The binder covered a surface of the Imm33-like domain-containing protein where strands and adjoining loops presented aromatic and aliphatic side chains, bordered by charged ones. It was a nanobody, and each chain is numbered sequentially here, without an antibody scheme. All structures and outcomes were computed from predicted interfaces, and none was measured.

Target sequence: MELLEDGRFCLGVSKAVRVLEEQISLCKKFDANLSPPSFEQLAVISDGLWEGDAVKGVRYPSPPHMSGWWLITDRYDGNTKSLKTVHIRHVTYQRPEITKYISLPFGFRFSSQDDEVWFDEKVALDR

Starting nanobody sequence: QVQLVESGGGLVQPGGSLRLSCAASGSISDAYRTGWYRQAPGKQRELVAHIFDDIEIYYADSVKGRFTISRDNAKNTVYLQMNSLKPEDTAVYYCNERNIVLEFFSRPGDDGYDSWGQGTQVTVSS

Backbone model:
């Protein structure tokens, strides 16, 4: 919902600022550098992402064209052939509620259902 | 559960080459992410390279252009070809396989989703 006058026009802008504040806060909580992917970088996704299912994310070390994010739902069948790559901009547009997590650096994991974030040393690139 | 056996380590002069092998036994599928890690004395373990099916290959910046990871599905073996070796490549090299399904549905603090080899020593010395 967006209003043009009396300060309510900026709902979309206010939402973007709140997401950035959440990203900064999460990174600070874990003493981690803010590591935003570019909108043109790719993420790996499973079925269920566009349907609004709960998301589990892992950020793996990756080549420059990949964000490192793998975003998996309970609909994933375990077959690598069902995975797809999509640009980060589509994830941020279609699933704005998980964008608070995506600036966490390599090695971080999240569960959107439980709103949990943790660092996984087995995933991390650098020590 | 997968058992991993590394081989191919040794002593080599700077500029030399080695090929590490990680042979897997048991059930291997394309849902496993296979990585090579290394740990030098007094240092933390670091990722060197990983391979995941035909989706992704990754190399750490310190080894790009010198190391090549590859997979032979018929032999259930992942290789790390190490060229132009430098003294700073000296470390114990470990292979690791992680079951992605088990990993993604794990809880914080859970383990047992991966398998590690015993390690193979690589020493680069003049």
């Amino acid at each position: 919902m967006e209003l043009l006058e009396d300060g309510r026009f900026c709902l979309g802008v206010s939402k973007a600022v709140r997401v950035l504040e959440e990203q900064i806060s999460l990174c600070k909580k874990f003493d981690a550098n803010l590591s935003p992917p570019s909108f043109e970088q790719l993420a790996v996704i499973s079925d269920g992402l566009w349907e609004g299912d709960a998301v589990k994310g892992v950020r793996y070390p990756s080549p420059p064209h990949m964000s490192g994010w793998w975003l998996i739902t309970d609909r994933y069948d375990g077959n690598t052939k069902s995975l797809k790559t999509v640009h980060i901009r589509h994830v941020t547009y279609q699933r704005p509620e998980i964008t608070k997590y995506i600036s966490l650096p390599f090695g971080f994991r999240f569960s959107s259902q439980d709103d949990e974030v943790w660092f996984d040393e087995k995933v991390a690139l650098d020590r | 559960q997968v058992q991993l056996v590394e081989s191919g380590g040794g002593l080599v002069q700077p500029g030399g080459s080695l090929r590490l092998s990680c042979a897997a036994s048991g059930s291997i599928s394309d849902a496993y992410r296979t990585g090579w890690y290394r740990q030098a004395p007094g240092k933390q373990r670091e990722l060197v390279a990983h391979i995941f099916d035909d989706i992704e290959i990754y190399y750490a910046d310190s080894v790009k252009g010198r190391f090549t990871i590859s997979r032979d599905n018929a032999k259930n073996t992942v290789y790390l070809q190490m060229n132009s070796l430098k003294p700073e490549d000296t470390a114990v090299y470990y292979c690791n396989e992680r079951n992605i399904v088990l990993e993604f549905f794990s809880r914080p603090g859970d383990d047992g989703y991966d398998s590690w080899g015993q390690g193979t020593q690589v020493t680069v010395s003049s």

In the starting model, CDR3 laid F104 against a patch including the target's V58, Y60, W70 and I72, while the neighbouring E103 and S106 hydrogen-bonded to target Y60 and R109, respectively. CDR2 reached the target around P61 and T80.

D53E+S106K+G112Y, when placed in the starting design, shifted predicted binding very unfavorably. Binder D53 in CDR2 had hydrogen-bonded to target T80, and S106 to target R109, while G112 in CDR3 only grazed target K122. The mutant could not be positioned reliably. A lysine beside R109 may have replaced a hydrogen bond with repulsion.

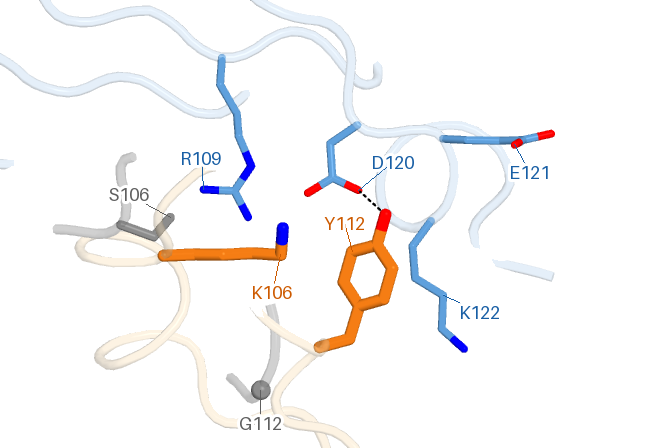
S106K+G112Y near target R109 and K122, with old side chains gray, new ones orange and target residues blue. Throughout, dashed lines are the polar contacts of just the one model drawn; some don't hold up in repeat predictions, and the text doesn't count them.

The binder with D53E+E56A+P108R was a stronger predicted hit than the starting design, and all three changes were carried forward. In CDR3, R108 kept proline's packing against target E116 and W118, adding a salt bridge to E116 and a hydrogen bond to the V117 backbone. These gains may have outweighed losses in CDR2, where E53 touched target T80 without the former hydrogen bond and A56 gave up target P63.

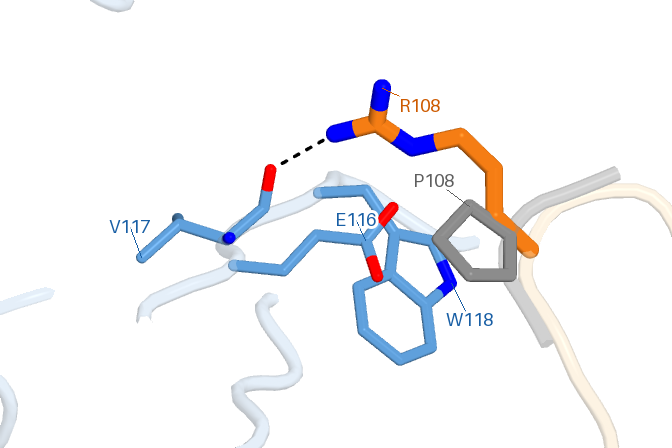
P108R beside target E116, V117 and W118.

For the E103Y+F105Y+D111Y mutant, modelled binding deteriorated sharply from the best design so far. Among these CDR3 residues, E103 had bonded to target Y60, F105 had rested against target K56, T73 and D74, and D111 had paired with target K122. No dependable complex emerged, perhaps because two carboxylates gave way to bulky neutral rings.

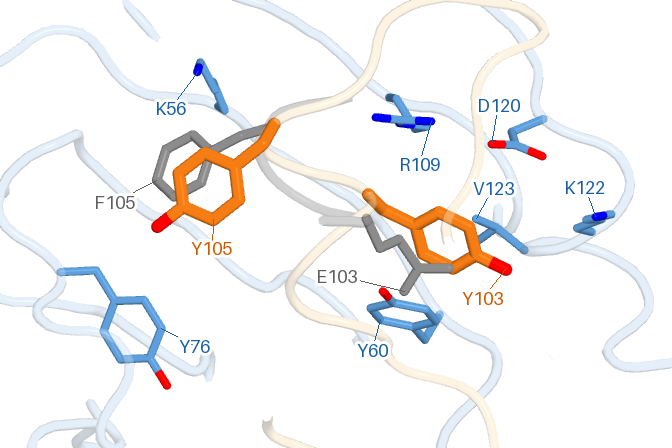
E103Y+F105Y near target K56, Y60 and R109.

R98T+V101T, introduced into the best design so far, shifted predicted binding favorably and was retained. In CDR3, R98 had pressed against the like-charged target K122, so the shorter, neutral threonine plausibly relieved repulsion. T101 touched target G78 as valine had. The binder's framework also gained contacts, from Y37 to target R127 and from L47 to target P61 and L125.

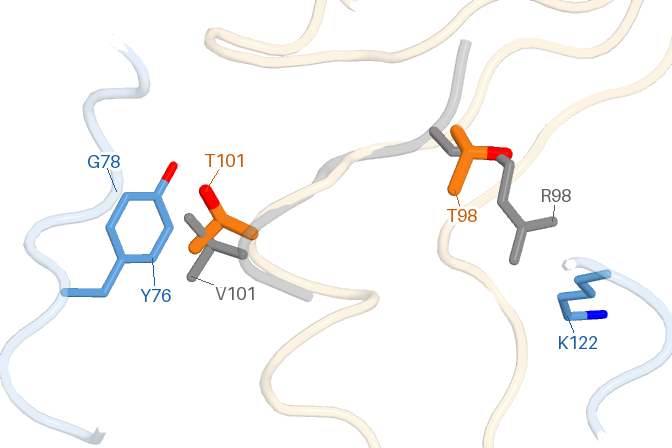
R98T+V101T with target Y76, G78 and K122.

With F104K+S106F, the binder was a much weaker predicted hit than the best design so far. Its F104 had occupied the hydrophobic patch and its S106 had bonded to target R109. The mutant's placement was uncertain, but burying a charge and removing a bonding hydroxyl were both plausible costs.

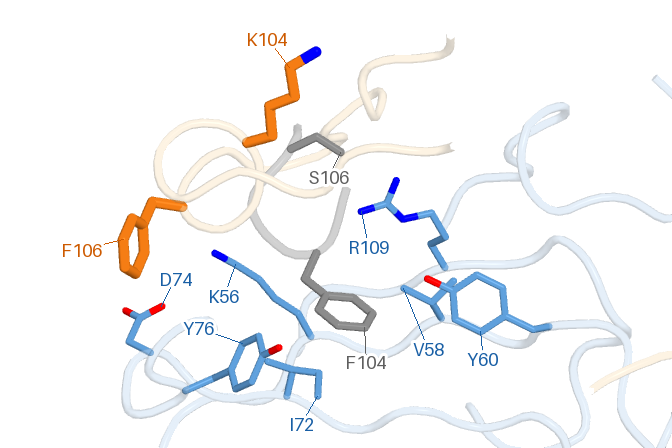
F104K+S106F, laid onto the earlier pose, near target V58, I72 and R109.

For Y58L+F104L+R108A, computed binding improved, and this mutant became the best design so far. Binder L104 lost phenylalanine's contact with target Y60 but kept V58, W70, I72 and Y76, suggesting that this patch did not require an aromatic partner. L58 in CDR2 held target P61 and S62 while releasing L125, and binder A108 still met target W118, by then arginine's only partner. Binder H50 and I100 gained packing against target L125 and W70, respectively. No single change could be credited.

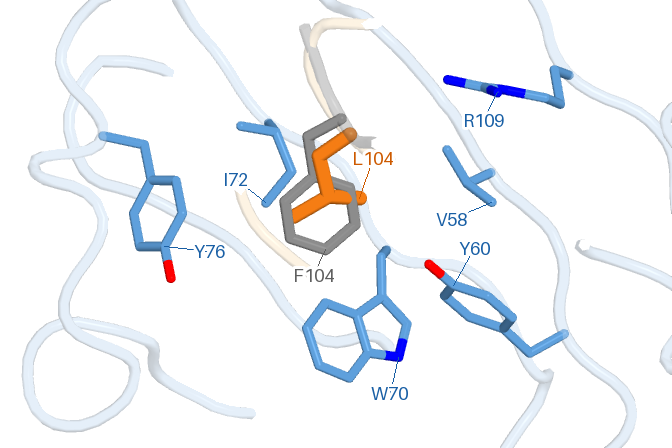
F104L among target V58, Y60, W70, I72 and Y76.

Adding E103D+L104M to the best design so far moved predicted binding steeply downward. Binder D103 kept glutamate's hydrogen bonds and gained a salt bridge to target R109, but lay near the like-charged target D120. M104 lost target V58, and binder R33, R45 and I55 each lost an interaction. Flexible methionine may have fitted the patch less well than branched leucine.

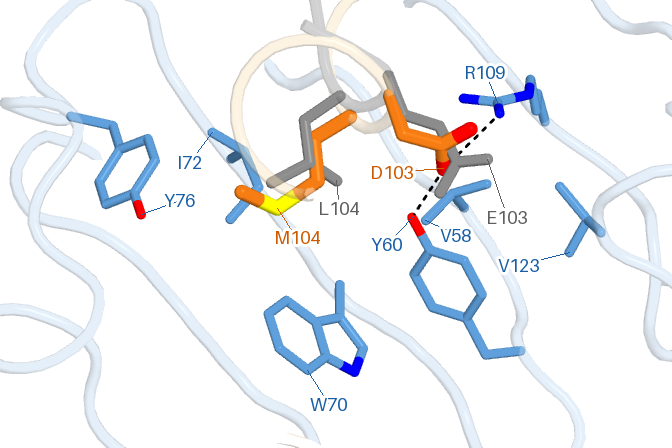
E103D+L104M near target V58, Y60 and R109.

The binder carrying E103D+L104M+D114E was a far weaker predicted hit than the best design so far. D103 again paired with target R109, and M104 again missed target V58. Later in CDR3, D114 had formed a salt bridge with target R127, whereas E114 found no lasting partner. Conserving charge had not conserved the contact.

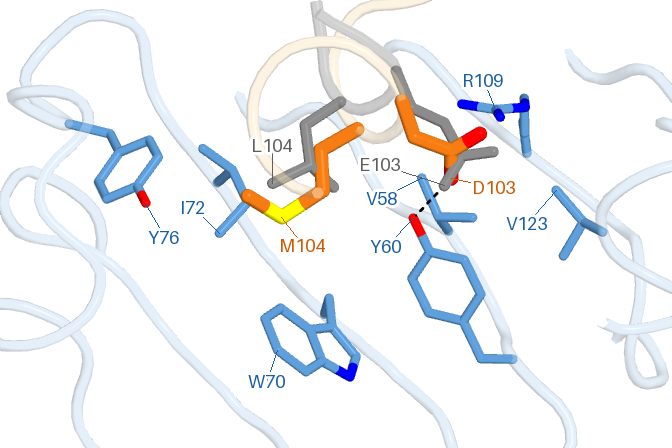
E103D+L104M with target V58, W70 and R109.

For E103F+L104V+F105Y, binding was expected to fall far below that of the best design so far. No reliable arrangement showed the new contacts. Phenylalanine could not reproduce the hydrogen bond from binder E103 to target Y60, and valine may have been too short for leucine's patch. Tyrosine added a hydroxyl where binder F105 had met target K56, I72 and Y76.

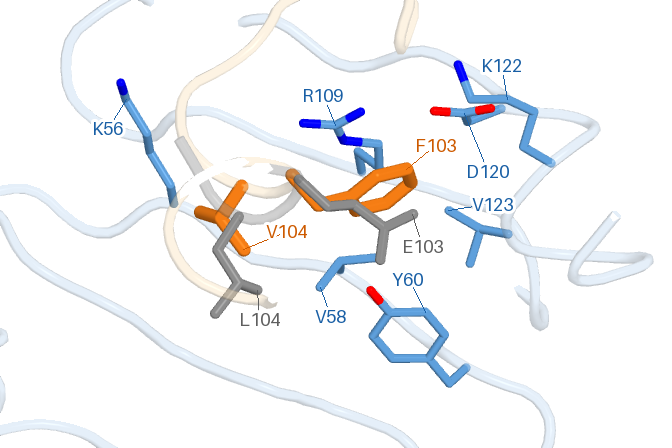
E103F+L104V near target V58, Y60 and R109.

R33F+L104W+A108I, placed in the best design so far, greatly weakened modelled binding. R33 in CDR1 had lain against target Y60 and hydrogen-bonded to the K122 backbone, a bond unavailable to a phenyl ring. The larger residues at binder 104 and 108 may have crowded the hydrophobic patch and target W118, although the complex was too uncertain to tell.

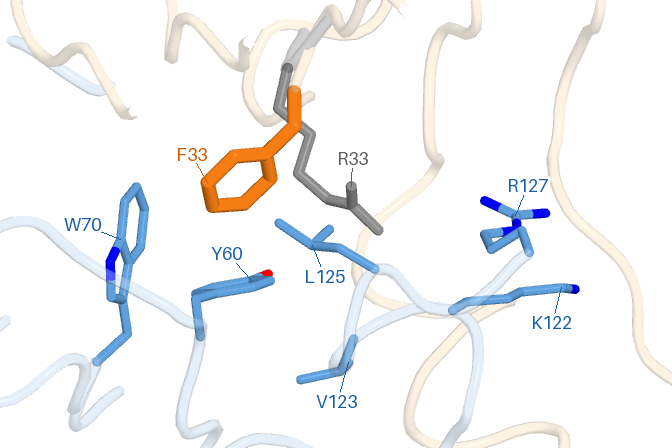
R33F, overlaid on the earlier pose, near target Y60, K122 and R127.

A binder with E103D+A108R was predicted to be a much poorer hit than the best design so far. D103 gained the salt bridge to target R109 but approached target D120, and R108 reached beyond alanine's partner, target W118, to E116 and V117. Meanwhile, binder R33 and R45 lost their hydrogen bonds to the target backbone. Since L104 was unchanged, the shorter acid at 103 became a recurring suspect, though never tested alone.

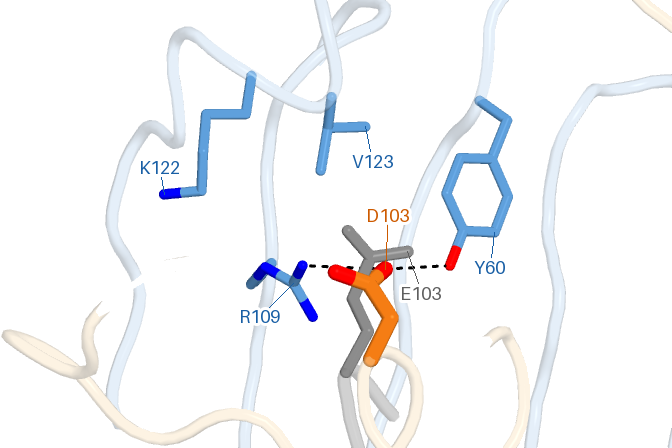
E103D beside target Y60 and R109.

For I100W+L104M+D114E, predicted binding declined greatly relative to the best design so far. Binder I100 had touched target W70, L104 had covered the adjoining patch, and D114 had paired with target R127. The mutant had no trustworthy placement, possibly because tryptophan's bulk compounded the contact losses seen earlier with M104 and E114.

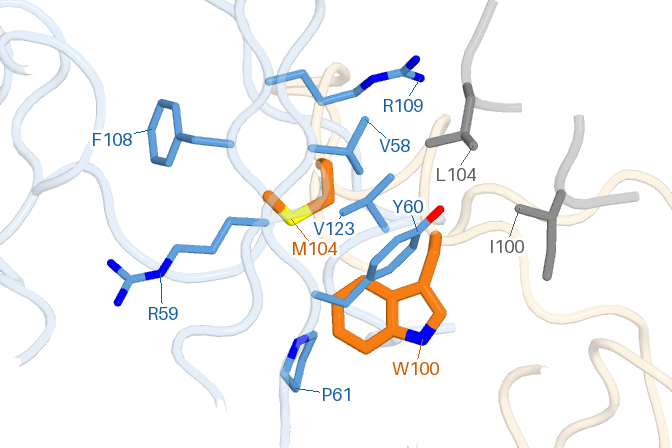
I100W+L104M, superimposed on the earlier pose, near target V58, Y60 and R109.

T98R+A108R, which restored two arginines to the best design so far, shifted computed binding very unfavorably. Binder T98 had only brushed target R127, whereas R98 lay against target K122 and bonded to its backbone, a bond that binder R33 lost. R108, like alanine, met only target W118. Competition with R33 and renewed positive charge beside K122 were possible explanations.

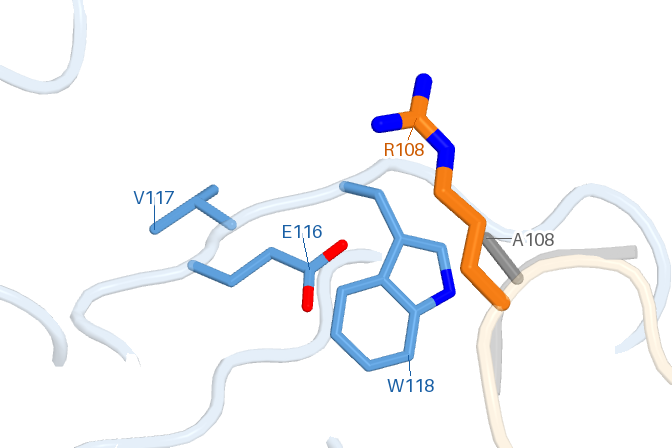
A108R beside target E116, V117 and W118.

The F52Y+F105L+R107Y binder was a far weaker modelled hit than the best design so far. F52 in CDR2 had nestled against target Y60 and W70, and F105 against target K56, I72 and Y76, while R107 scarcely reached target W118. An added hydroxyl at 52 or a lost ring at 105 might have spoiled this packing, but the new contacts were undetermined.

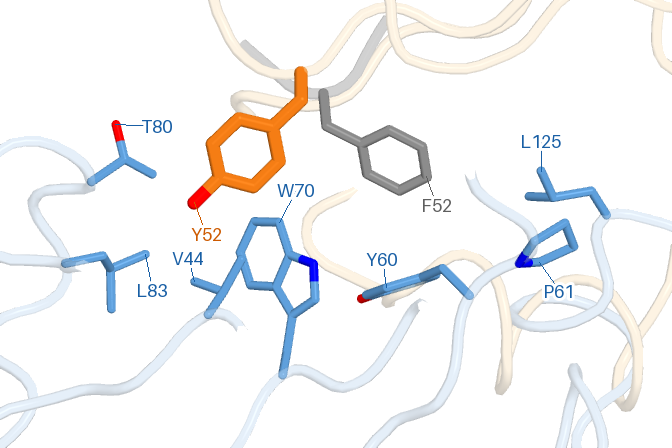
F52Y, laid onto the earlier pose, near target Y60, W70 and T80.

For S29K+I57F+L58I, expected binding dropped markedly from the best design so far. S29 in CDR1 had made no consistent contact, I57 in CDR2 had skimmed target P63, and L58 had rested on target P61 and S62. The mutant could not be placed with confidence, and these modest contacts did not explain so large a loss.

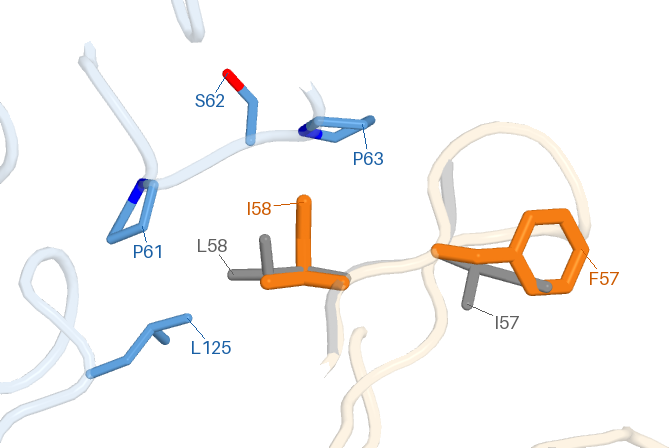
I57F+L58I, overlaid on the earlier pose, near target P61, S62 and P63.

Putting I57F+S106N+R107N into the best design so far strongly reduced predicted binding. Binder I57 and R107 had been peripheral, whereas S106 had bonded to target R109. Asparagine may not have matched serine's short reach, but no dependable structure was obtained, and I57F had also featured in the preceding loss.

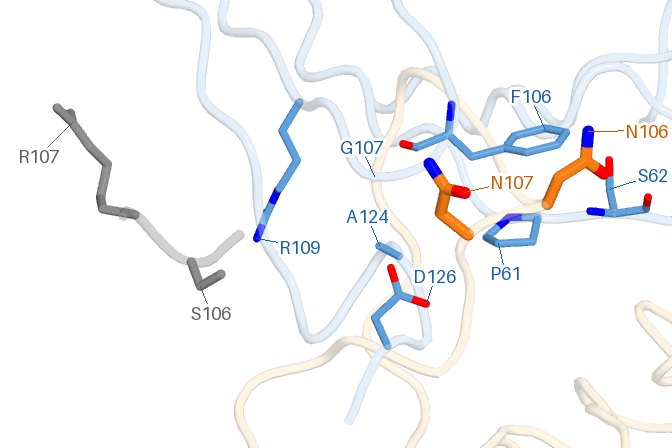
S106N+R107N, superimposed on the earlier pose, with target P61, R109 and D126.

The binder with R33H+I55N+N96E was a much weaker computed hit than the best design so far. Its R33 had bonded to the target's K122 backbone, I55 had covered target W70 and T80, and N96 in CDR3 had bonded to target R127. The new geometry was unresolved, but histidine's shorter reach and asparagine's polarity may have cost more than an acid near R127 could repay.

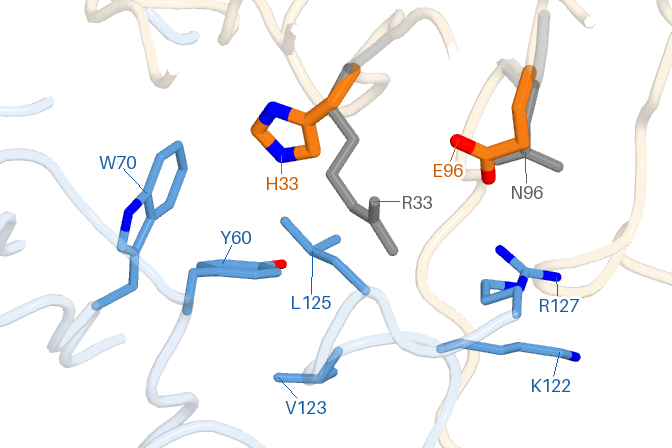
R33H+N96E, laid onto the earlier pose, near target Y60, K122 and R127.

The best design overall therefore carried D53E+E56A+Y58L+R98T+V101T+F104L+P108A, and was predicted to bind far better than the start, through a confidently modelled interface.

Final nanobody sequence: QVQLVESGGGLVQPGGSLRLSCAASGSISDAYRTGWYRQAPGKQRELVAHIFEDIAILYADSVKGRFTISRDNAKNTVYLQMNSLKPEDTAVYYCNETNITLELFSRAGDDGYDSWGQGTQVTVSS

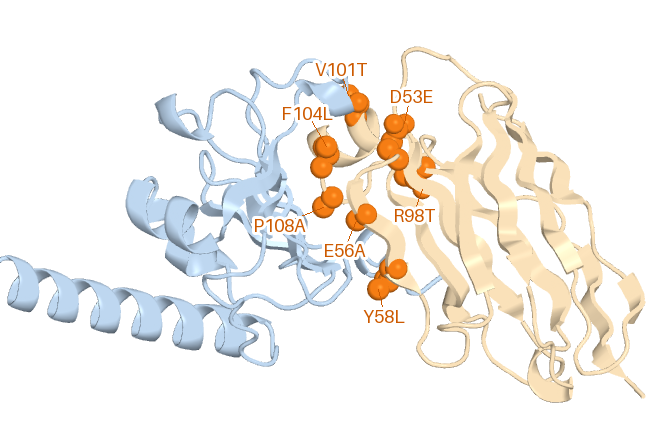
The final complex, with the target pale blue, the binder pale orange and side chains differing from the start as orange spheres.

The predictions favored a hydrophobic core of binder F52, I55, I100, L104 and F105 over the target's V58, Y60, W70, I72 and Y76, with leucine or phenylalanine at 104. Around it they favored polar side chains of suitable reach: glutamate at 103 for target Y60, serine at 106 for R109, arginine at 33 for the K122 backbone, and asparagine at 96 and aspartate at 114 for R127. A small neutral residue suited binder position 98, and alanine sufficed at 108.

Because changes always came in groups, the warnings remained inferences. The predictions disfavored mutants that shortened E103 or made it aromatic, put lysine, methionine, valine or tryptophan at 104, enlarged S106, or returned arginine to 98 beside target K122. Keeping the core and its surrounding hydrogen bonds together was favored over gaining an extra salt bridge.